Mutating a minibinder against a gamma-glutamylcyclotransferase AIG2-like protein

The target is a gamma-glutamylcyclotransferase AIG2-like domain-containing protein from unclassified Candidatus Tectomicrobia.

Target sequence: MRRRCPLSEPAGTARLEGYALRIALPANRPPGQGFATVTAAPGRSVPGALFRLHRGDLKALDAYEGFPTLYAREEFAVLAGGRRVKAFLYRMYEPLRPAPPEAGYAKTLREGYADFALPAEVLEEALAETEGIHL

Starting binder sequence: SPPAELRRLLRALEANPGDPAAVRRALYEYFRRIWRRSLRRRRRRARSGDAPSDDEEWVQFRFGPFRMFASREAVRELIRVLRELLAQ

Computed backbone of the complex, before any changes:
Amino acid sequence: MRRRCPLSEPAGTARLEGYALRIALPANRPPGQGFATVTAAPGRSVPGALFRLHRGDLKALDAYEGFPTLYAREEFAVLAGGRRVKAFLYRMYEPLRPAPPEAGYAKTLREGYADFALPAEVLEEALAETEGIHL
Amino acid sequence: SPPAELRRLLRALEANPGDPAAVRRALYEYFRRIWRRSLRRRRRRARSGDAPSDDEEWVQFRFGPFRMFASREAVRELIRVLRELLAQ
Repeated sequence: MRRRCPLSEPAGTARLEGYALRIALPANRPPGQGFATVTAAPGRSVPGALFRLHRGDLKALDAYEGFPTLYAREEFAVLAGGRRVKAFLYRMYEPLRPAPPEAGYAKTLREGYADFALPAEVLEEALAETEGIHL
Repeated sequence: SPPAELRRLLRALEANPGDPAAVRRALYEYFRRIWRRSLRRRRRRARSGDAPSDDEEWVQFRFGPFRMFASREAVRELIRVLRELLAQ
């Protein structure tokens, strides 16, 4: 069982510059558990992974991602190994209300960050911003 | 494979479509399998030095594994979509 050693980004990862990770819901919804999204935040960045997907997965993915109303599908330029790469992501409609995640969802986020060796501090910072918010 | 994974998800959703915990678990499991498969594929290409190719695949940036838990109507729609995809 070999460790991933390098201090560099693992293959298949990227950064979205000028955005911050948030755990939130759209402000026009009743209070509830928050989900991950990104919002414009100059000077910050969001780590993530690039997926090359089979066309058959696309429709299922749209249905998962809160199609038709919670998330929009948007195209962005992200940085992968210093290159700008066009990719799309699902981003929650603004304005947002911060909201703490359900515990199983938070666990899944942490597992995903570990699986891709993404910097955990970015996730933990976003989670910390929801501490003290009571539902 | 994608068809096998989609069939597994469909069966799980059909078994308990009105149980939010079962639906969430089924979606988490399906999504984790896709994520891990995509990660292994990218690591192989990086080791070989081959660049990703062509416009017949699409590229998604993901900053987390899930964003939403589906309503009953969304689950019904997802089941419909999966049935259509698998009937091909």

Every structure and outcome here is a computer prediction, with no laboratory measurement behind it.

The starting binder is the template, the design to beat. Against the target, a variant with isoleucine in place of Leu9 and lysine in place of Arg45 is predicted to perform worse. In the template, Leu9 of the first helix rests on target Tyr64, while Arg45 of the second helix sits near the like-charged target Arg52. Lysine keeps that charge and isoleucine branches closer to the backbone, but the variant cannot be placed reliably, so the cause stays open.

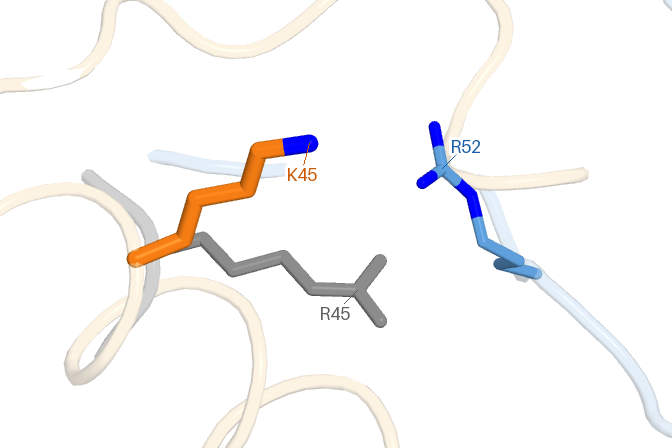
Lysine in place of Arg45 near target Arg52, superimposed, with the old side chain gray, the new one orange and the target's residues blue. Throughout, dashed lines are the polar contacts of just the one model drawn; a bond that most other predictions lack is treated as absent in the text.

In terms of predicted binding, threonine in place of Leu9, isoleucine in place of Trp35, methionine in place of Gln60 and leucine in place of Phe69 are together a step backward. Trp35 lies against target Phe51 and Phe116, a surface isoleucine would probably cover less well. With the docking uncertain, no single mutation can be blamed.

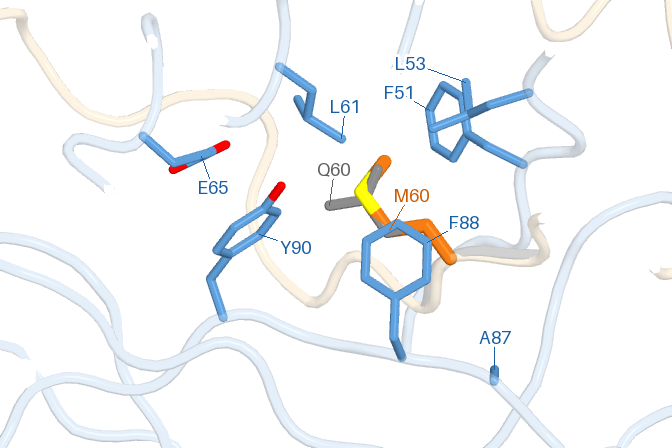
Methionine in place of Gln60, with target Phe51, Leu61 and Phe88.

If glutamine in place of Ile34, threonine in place of Ser38, tyrosine in place of Arg62 and glutamate in place of Leu85 are engineered in, the target is expected to find an essentially unchanged partner. Gln34 hydrogen-bonds to target Asp57 and Glu85 pairs with target Lys59, but Tyr62 trades a salt bridge to target Glu65 for contact with target Phe116. Gains and losses may cancel, and the template stays.

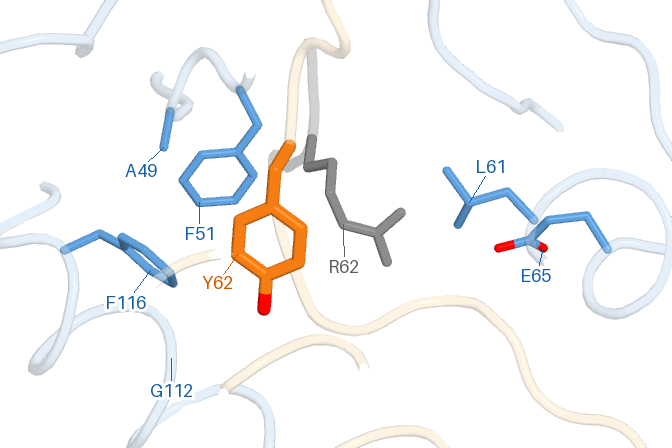
Tyrosine in place of Arg62, with target Phe51, Glu65 and Phe116.

Tryptophan in place of Arg42, with methionine in place of Phe61, seems not to matter for predicted binding. Arg42 only grazes the target, whereas Phe61, on the binder's strand, fills a pocket lined by target Ala14, Leu16, Leu50 and Val78. Flexible, nonpolar methionine might serve there too, but the variant's placement is doubtful.

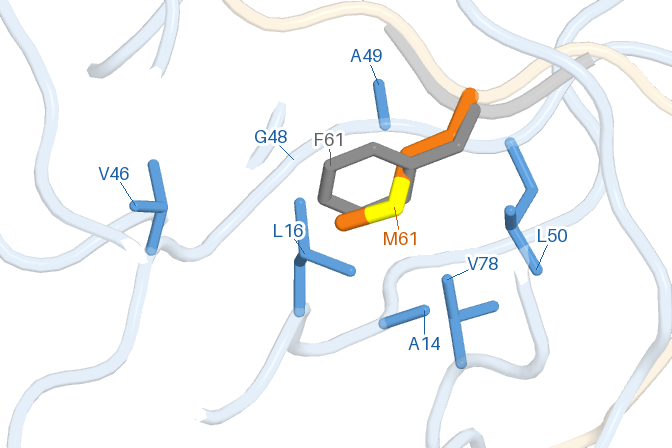
Methionine in place of Phe61, with target Ala14, Leu16, Leu50 and Val78.

With glutamine in place of Arg43, valine in place of Phe61, and isoleucine in place of both Phe63 and Leu78, predicted affinity stands below the template's. Phe63 had nestled against target Leu21, Val38 and Leu89. Shrinking both of the strand's rings could leave hollows, though no dependable complex emerges to confirm this.

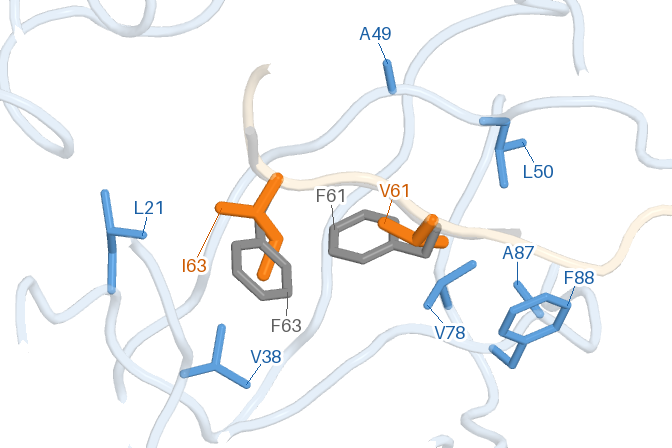
Valine in place of Phe61 and isoleucine in place of Phe63, with target Leu21, Val38, Leu50 and Val78.

A variant with methionine in place of Arg24, valine in place of Trp35, isoleucine in place of Arg36 and tyrosine in place of Phe63 is predicted to perform worse. The two arginines formed salt bridges with target Glu102 and Asp115, which nonpolar replacements cannot do. The Trp35 ring also goes, and the unsettled docking leaves these possible costs inseparable.

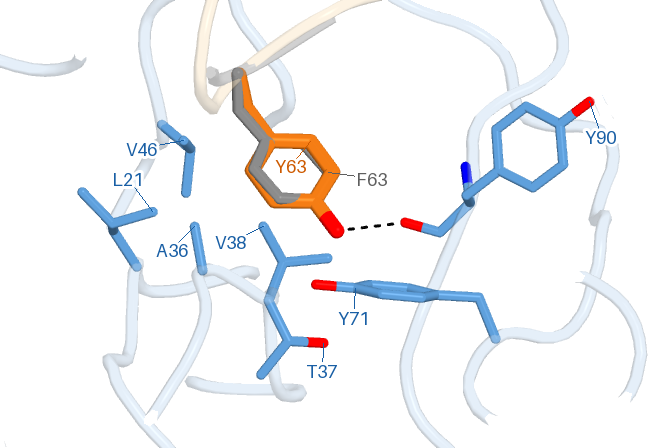
Tyrosine in place of Phe63, with target Leu21, Ala36 and Val38.

For modelled binding, phenylalanine in place of Tyr30 is a step backward. This second-helix tyrosine hydrogen-bonds to target Asp57, and the mutation removes only its hydroxyl. Although the variant has no trustworthy placement, the lost bond is a likely explanation.

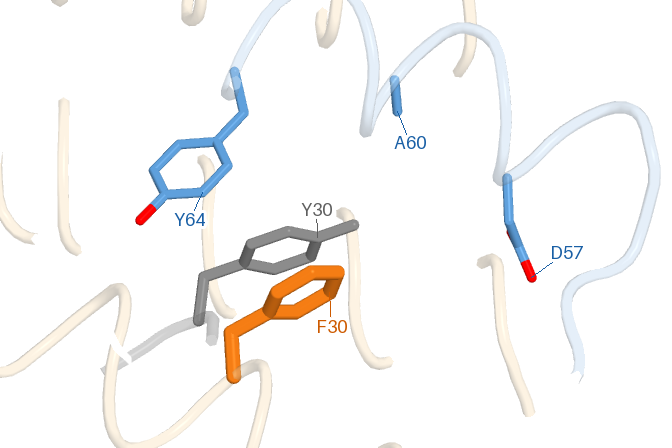
Phenylalanine in place of Tyr30, with target Asp57, Ala60 and Tyr64.

Given tyrosine in place of Arg67, the target is predicted to find much the same partner. This loop position gives up its salt bridge to target Glu65 but still leans on target Tyr71, suggesting that its charge is dispensable.

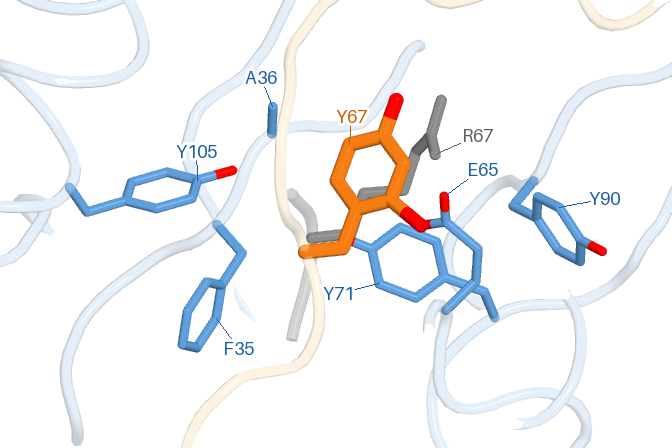
Tyrosine in place of Arg67, with target Glu65, Tyr71 and Tyr105.

Threonine in place of Arg32, phenylalanine in place of Ile34, methionine in place of Ser38 and tyrosine in place of Leu78 together seem to leave predicted binding unchanged. Salt bridges from position 32 to target Glu111 and Asp115 vanish. Perhaps in compensation, Phe34 meets target Asp57, Met38 reaches target Arg52, and Tyr78 hydrogen-bonds to the backbone of target Ala60. The starting binder remains the template.

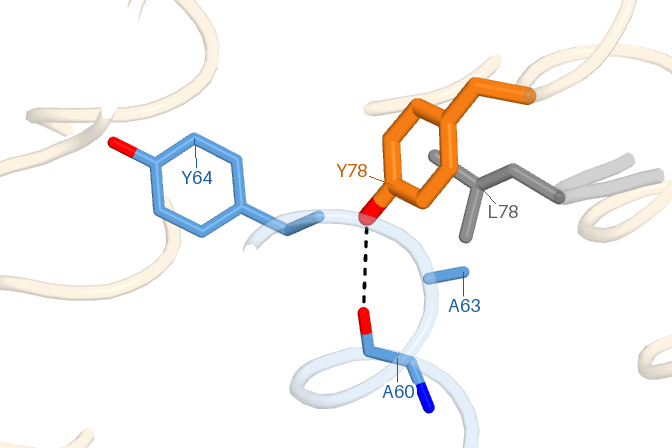
Tyrosine in place of Leu78, with target Ala60, Ala63 and Tyr64.

With glycine in place of Trp58, tyrosine in place of Gln60, arginine in place of Phe61 and aspartate in place of Ala70, predicted affinity stands far above the template's. The binder shifts, and its strand appears to slide by two residues. Tyr60 inherits the role of Trp58, bonding backbone to backbone with target Leu53 and lying against target Leu58 and Phe88. Arg61 sits outside the old Phe61 pocket, stretching along target Leu50, Val85 and Ala87 and hydrogen-bonding to the backbone of target Lys86. Asp70 lands near the like-charged target Glu102, while the binder's first helix gains contact with target His54 and Gly56.

The new alignment probably explains the gain better than any one side chain does. All four mutations pass into the new template.

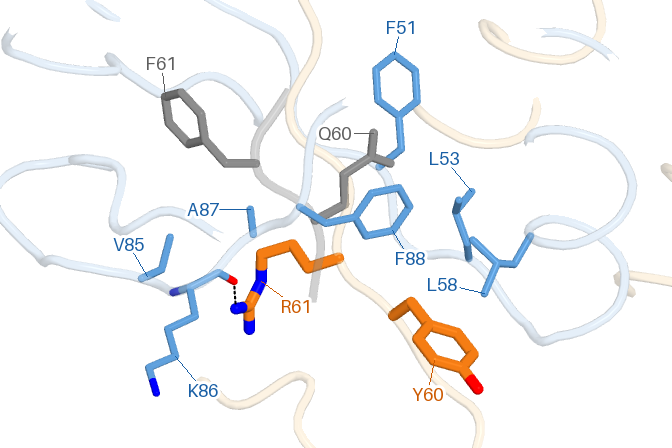
Arginine in place of Phe61 and tyrosine in place of Gln60, superimposed, with target Leu53, Leu58, Val85, Lys86 and Phe88.

Against the target, the variant with glutamine in place of Pro65 is predicted to perform worse. Both loop residues touch target Leu21, so the contacts do not explain the drop. Proline's rigidity or nonpolar character may matter.

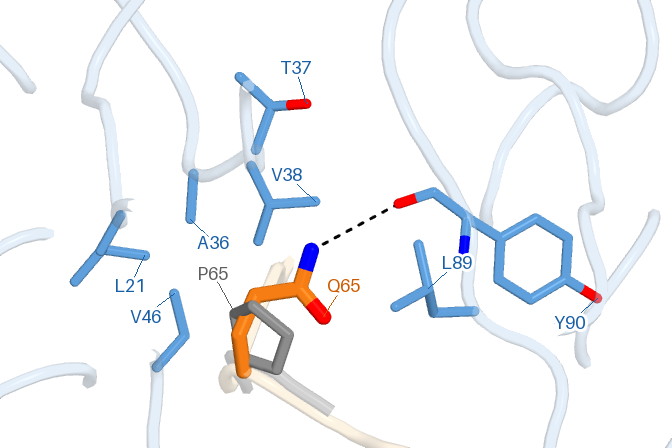
Glutamine in place of Pro65, with target Leu21, Val38 and Leu89.

In computed binding, phenylalanine in place of Tyr28 with lysine in place of Arg61 is a large step backward. Tyr28, on the second helix, hydrogen-bonds to target Asp115 and the backbone of target Glu111, which phenylalanine cannot do. Lysine keeps the charge at 61 but lacks arginine's broad hydrogen-bonding tip. Either could matter, and the variant docks too uncertainly to tell.

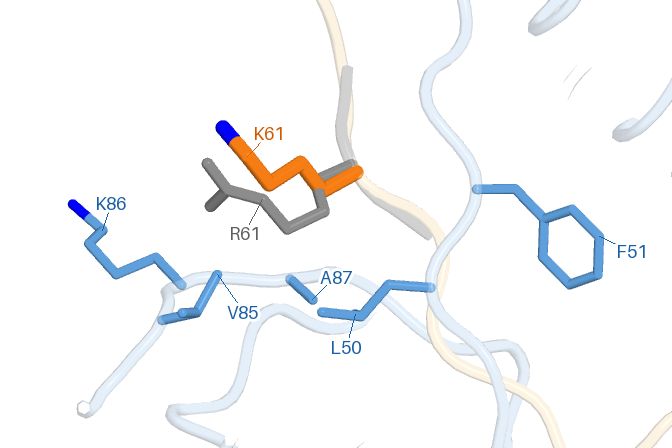
Lysine in place of Arg61, with target Leu50, Val85, Lys86 and Ala87.

If glycine in place of Arg67 and glutamine in place of Ala74 are introduced, the target is expected to find a tighter partner. The salt bridge to target Glu65 goes, but Gln74, on the third helix, touches target Leu70 and hydrogen-bonds to the backbone of target Tyr64, where alanine made no lasting contact. Binder Phe69 also reaches target Leu70, perhaps because glycine frees the loop. Both mutations join the template, sharing the credit.

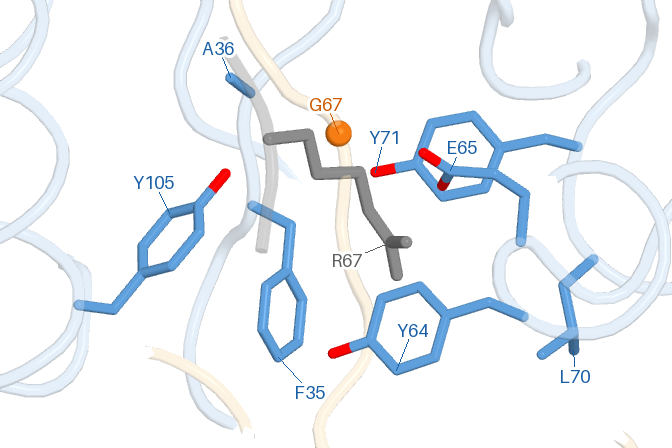
Glycine in place of Arg67, with target Glu65, Tyr71 and Tyr105.

Phenylalanine in place of Val23, aspartate in place of Leu39, leucine in place of Tyr60 and serine in place of Asp70 together seem to hurt predicted binding badly. Leucine removes the ring spread across target Leu53, His54, Arg55 and Leu58, and aspartate puts a charge where Leu39 touched target Ala11. Both are plausible costs, but the modelled complex is unreliable.

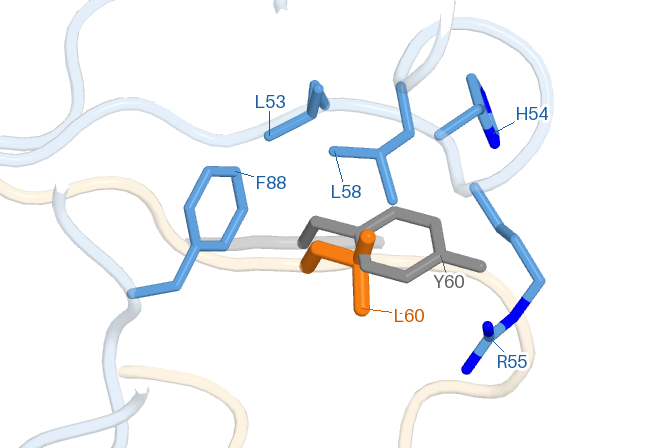
Leucine in place of Tyr60, with target Leu53, His54, Arg55 and Leu58.

With glutamine in place of Tyr28, histidine in place of Trp35, phenylalanine in place of Asp54 and tryptophan in place of Tyr60, predicted affinity stands far below the template's. Gln28 loses the hydrogen bonds to target Glu111 and Asp115, and His35 no longer covers target Phe51 and Phe116. Trp60 keeps its backbone bond but loses target Leu58. A new contact between Phe54 and target Lys86 apparently cannot compensate.

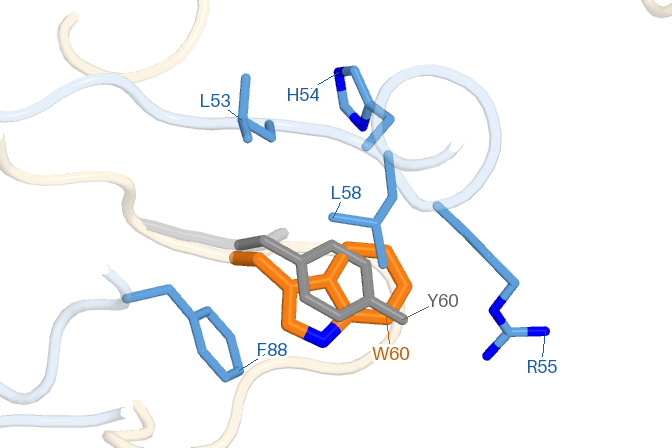
Tryptophan in place of Tyr60, with target Leu53, His54, Arg55 and Phe88.

The variant with glutamate in place of Phe66 is predicted to perform far worse. This loop phenylalanine only brushes target Ala36, so its direct contacts say little, and the variant's position is uncertain. A negative charge may be unwelcome near target Glu65, Leu109 and Phe116, or the ring may support the binder's loop.

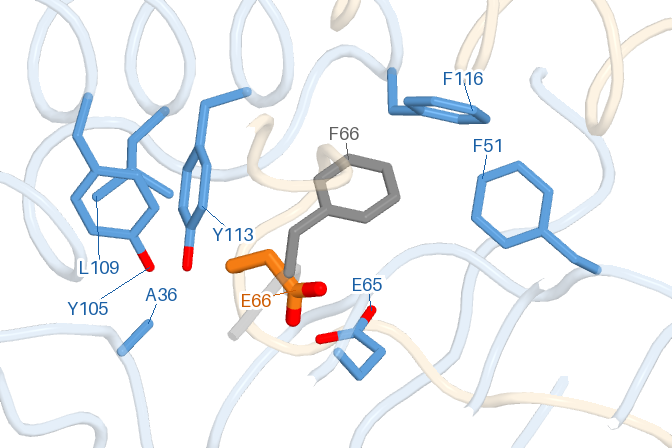
Glutamate in place of Phe66, with target Ala36, Glu65, Leu109 and Phe116.

For predicted binding, tryptophan in place of Ile34, glutamate in place of Ser38, methionine in place of Phe69 and phenylalanine in place of Gln74 are a large step backward. In the template, Ile34 fits against target Phe51 and Leu53, Phe69 against target Phe35, Leu70 and Tyr71, and Gln74 against target Tyr64. Crowding or lost contacts could be responsible, but no clear docking shows which.

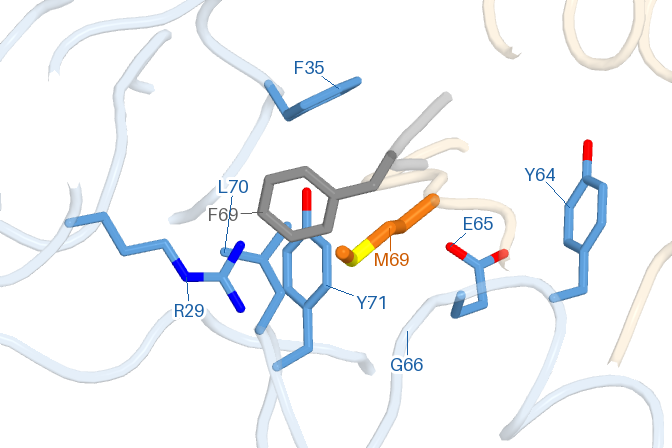
Methionine in place of Phe69, with target Phe35, Leu70 and Tyr71.

With arginine in place of Tyr28 engineered in, the target is predicted to find a tighter partner. Tyrosine's hydrogen bonds give way to salt bridges with target Glu111 and Asp115. These acids lie a turn apart on one helix, and a long, positive side chain appears to suit them better than a neutral one. Arg28 joins the template.

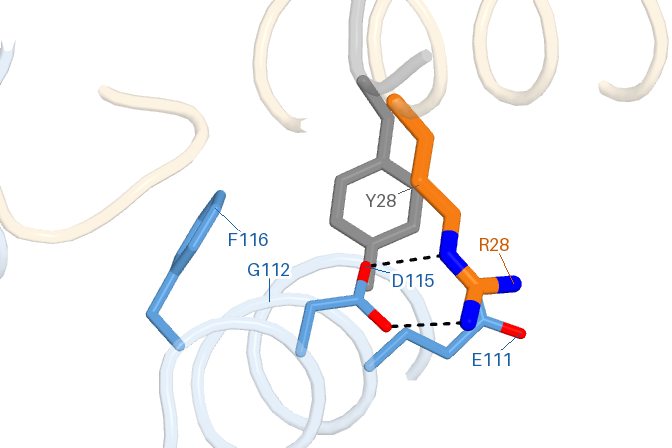
Arginine in place of Tyr28, with target Glu111, Gly112 and Asp115.

Tryptophan in place of Arg62, isoleucine in place of Met68, and leucine in place of both Gln74 and Val81 together seem to hurt predicted binding. Trp62 adds contact with target Tyr90 but forfeits the salt bridge to target Glu65. Leu74 only skims target Tyr64, and Leu81 loses target Ala63. These losses may outweigh new contacts from Ile68 to target Tyr64 and Tyr105, and the template stays.

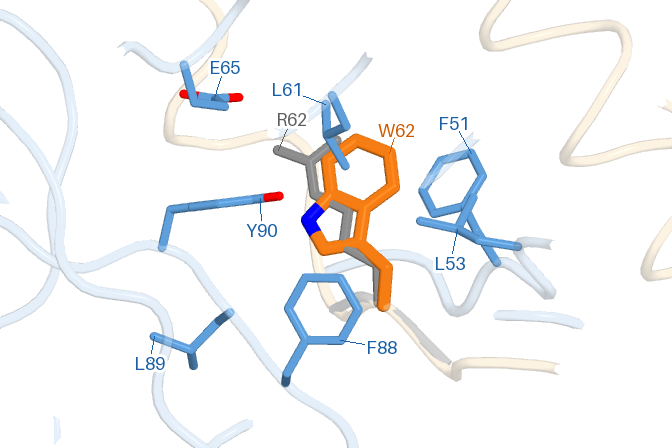
Tryptophan in place of Arg62, with target Phe51, Glu65, Phe88 and Tyr90.

The best design overall carries Arg28, Gly58, Tyr60, Arg61, Gly67, Asp70 and Gln74. Its interface is modelled with confidence, and it is predicted to bind far better than the starting binder.

Final binder sequence: SPPAELRRLLRALEANPGDPAAVRRALREYFRRIWRRSLRRRRRRARSGDAPSDDEEGVYRRFGPFGMFDSREQVRELIRVLRELLAQ

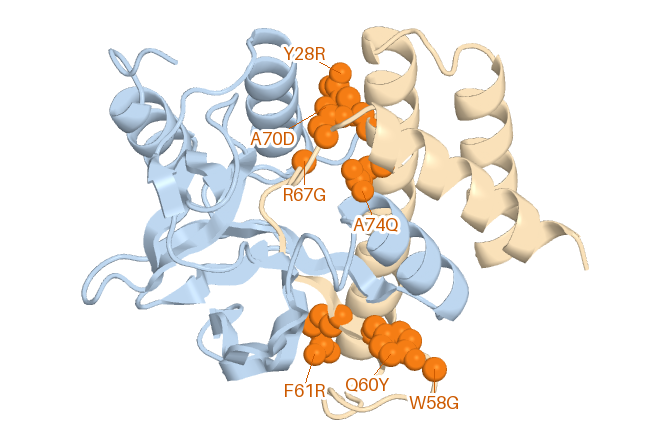
The whole final complex, with the target pale blue, the binder pale orange and the side chains that differ from the start as orange spheres.

The predictions favor a binder whose strand makes backbone bonds to target Ala49, Phe51, Leu53 and Phe88. In the preferred alignment, that strand offers tyrosine at 60, arginine at 61 and 62, and phenylalanine at 63, which now fills the target pocket around Leu16, Leu50 and Val78. The following loop does best with proline at 65 and phenylalanine at 66, which ends up against target Gly112 and Phe116. Phe69 and Gln74 cover target Leu70, with a flexible glycine at 67 alongside.

On the binder's second helix, the predictions favor arginine at 28 for target Glu111 and Asp115, a tyrosine hydroxyl at 30 for target Asp57, and tryptophan at 35 over target Phe51 and Phe116.

Single mutations argue against removing the Tyr30 hydroxyl, putting glutamine at 65 or placing an acid at 66. Shrinking Trp35 or replacing Tyr60 or Arg61 also looks unfavorable, though that evidence comes only from combined mutations. Extra contacts alone do not ensure better predicted binding: the largest gain comes with a strand that sits differently on the target.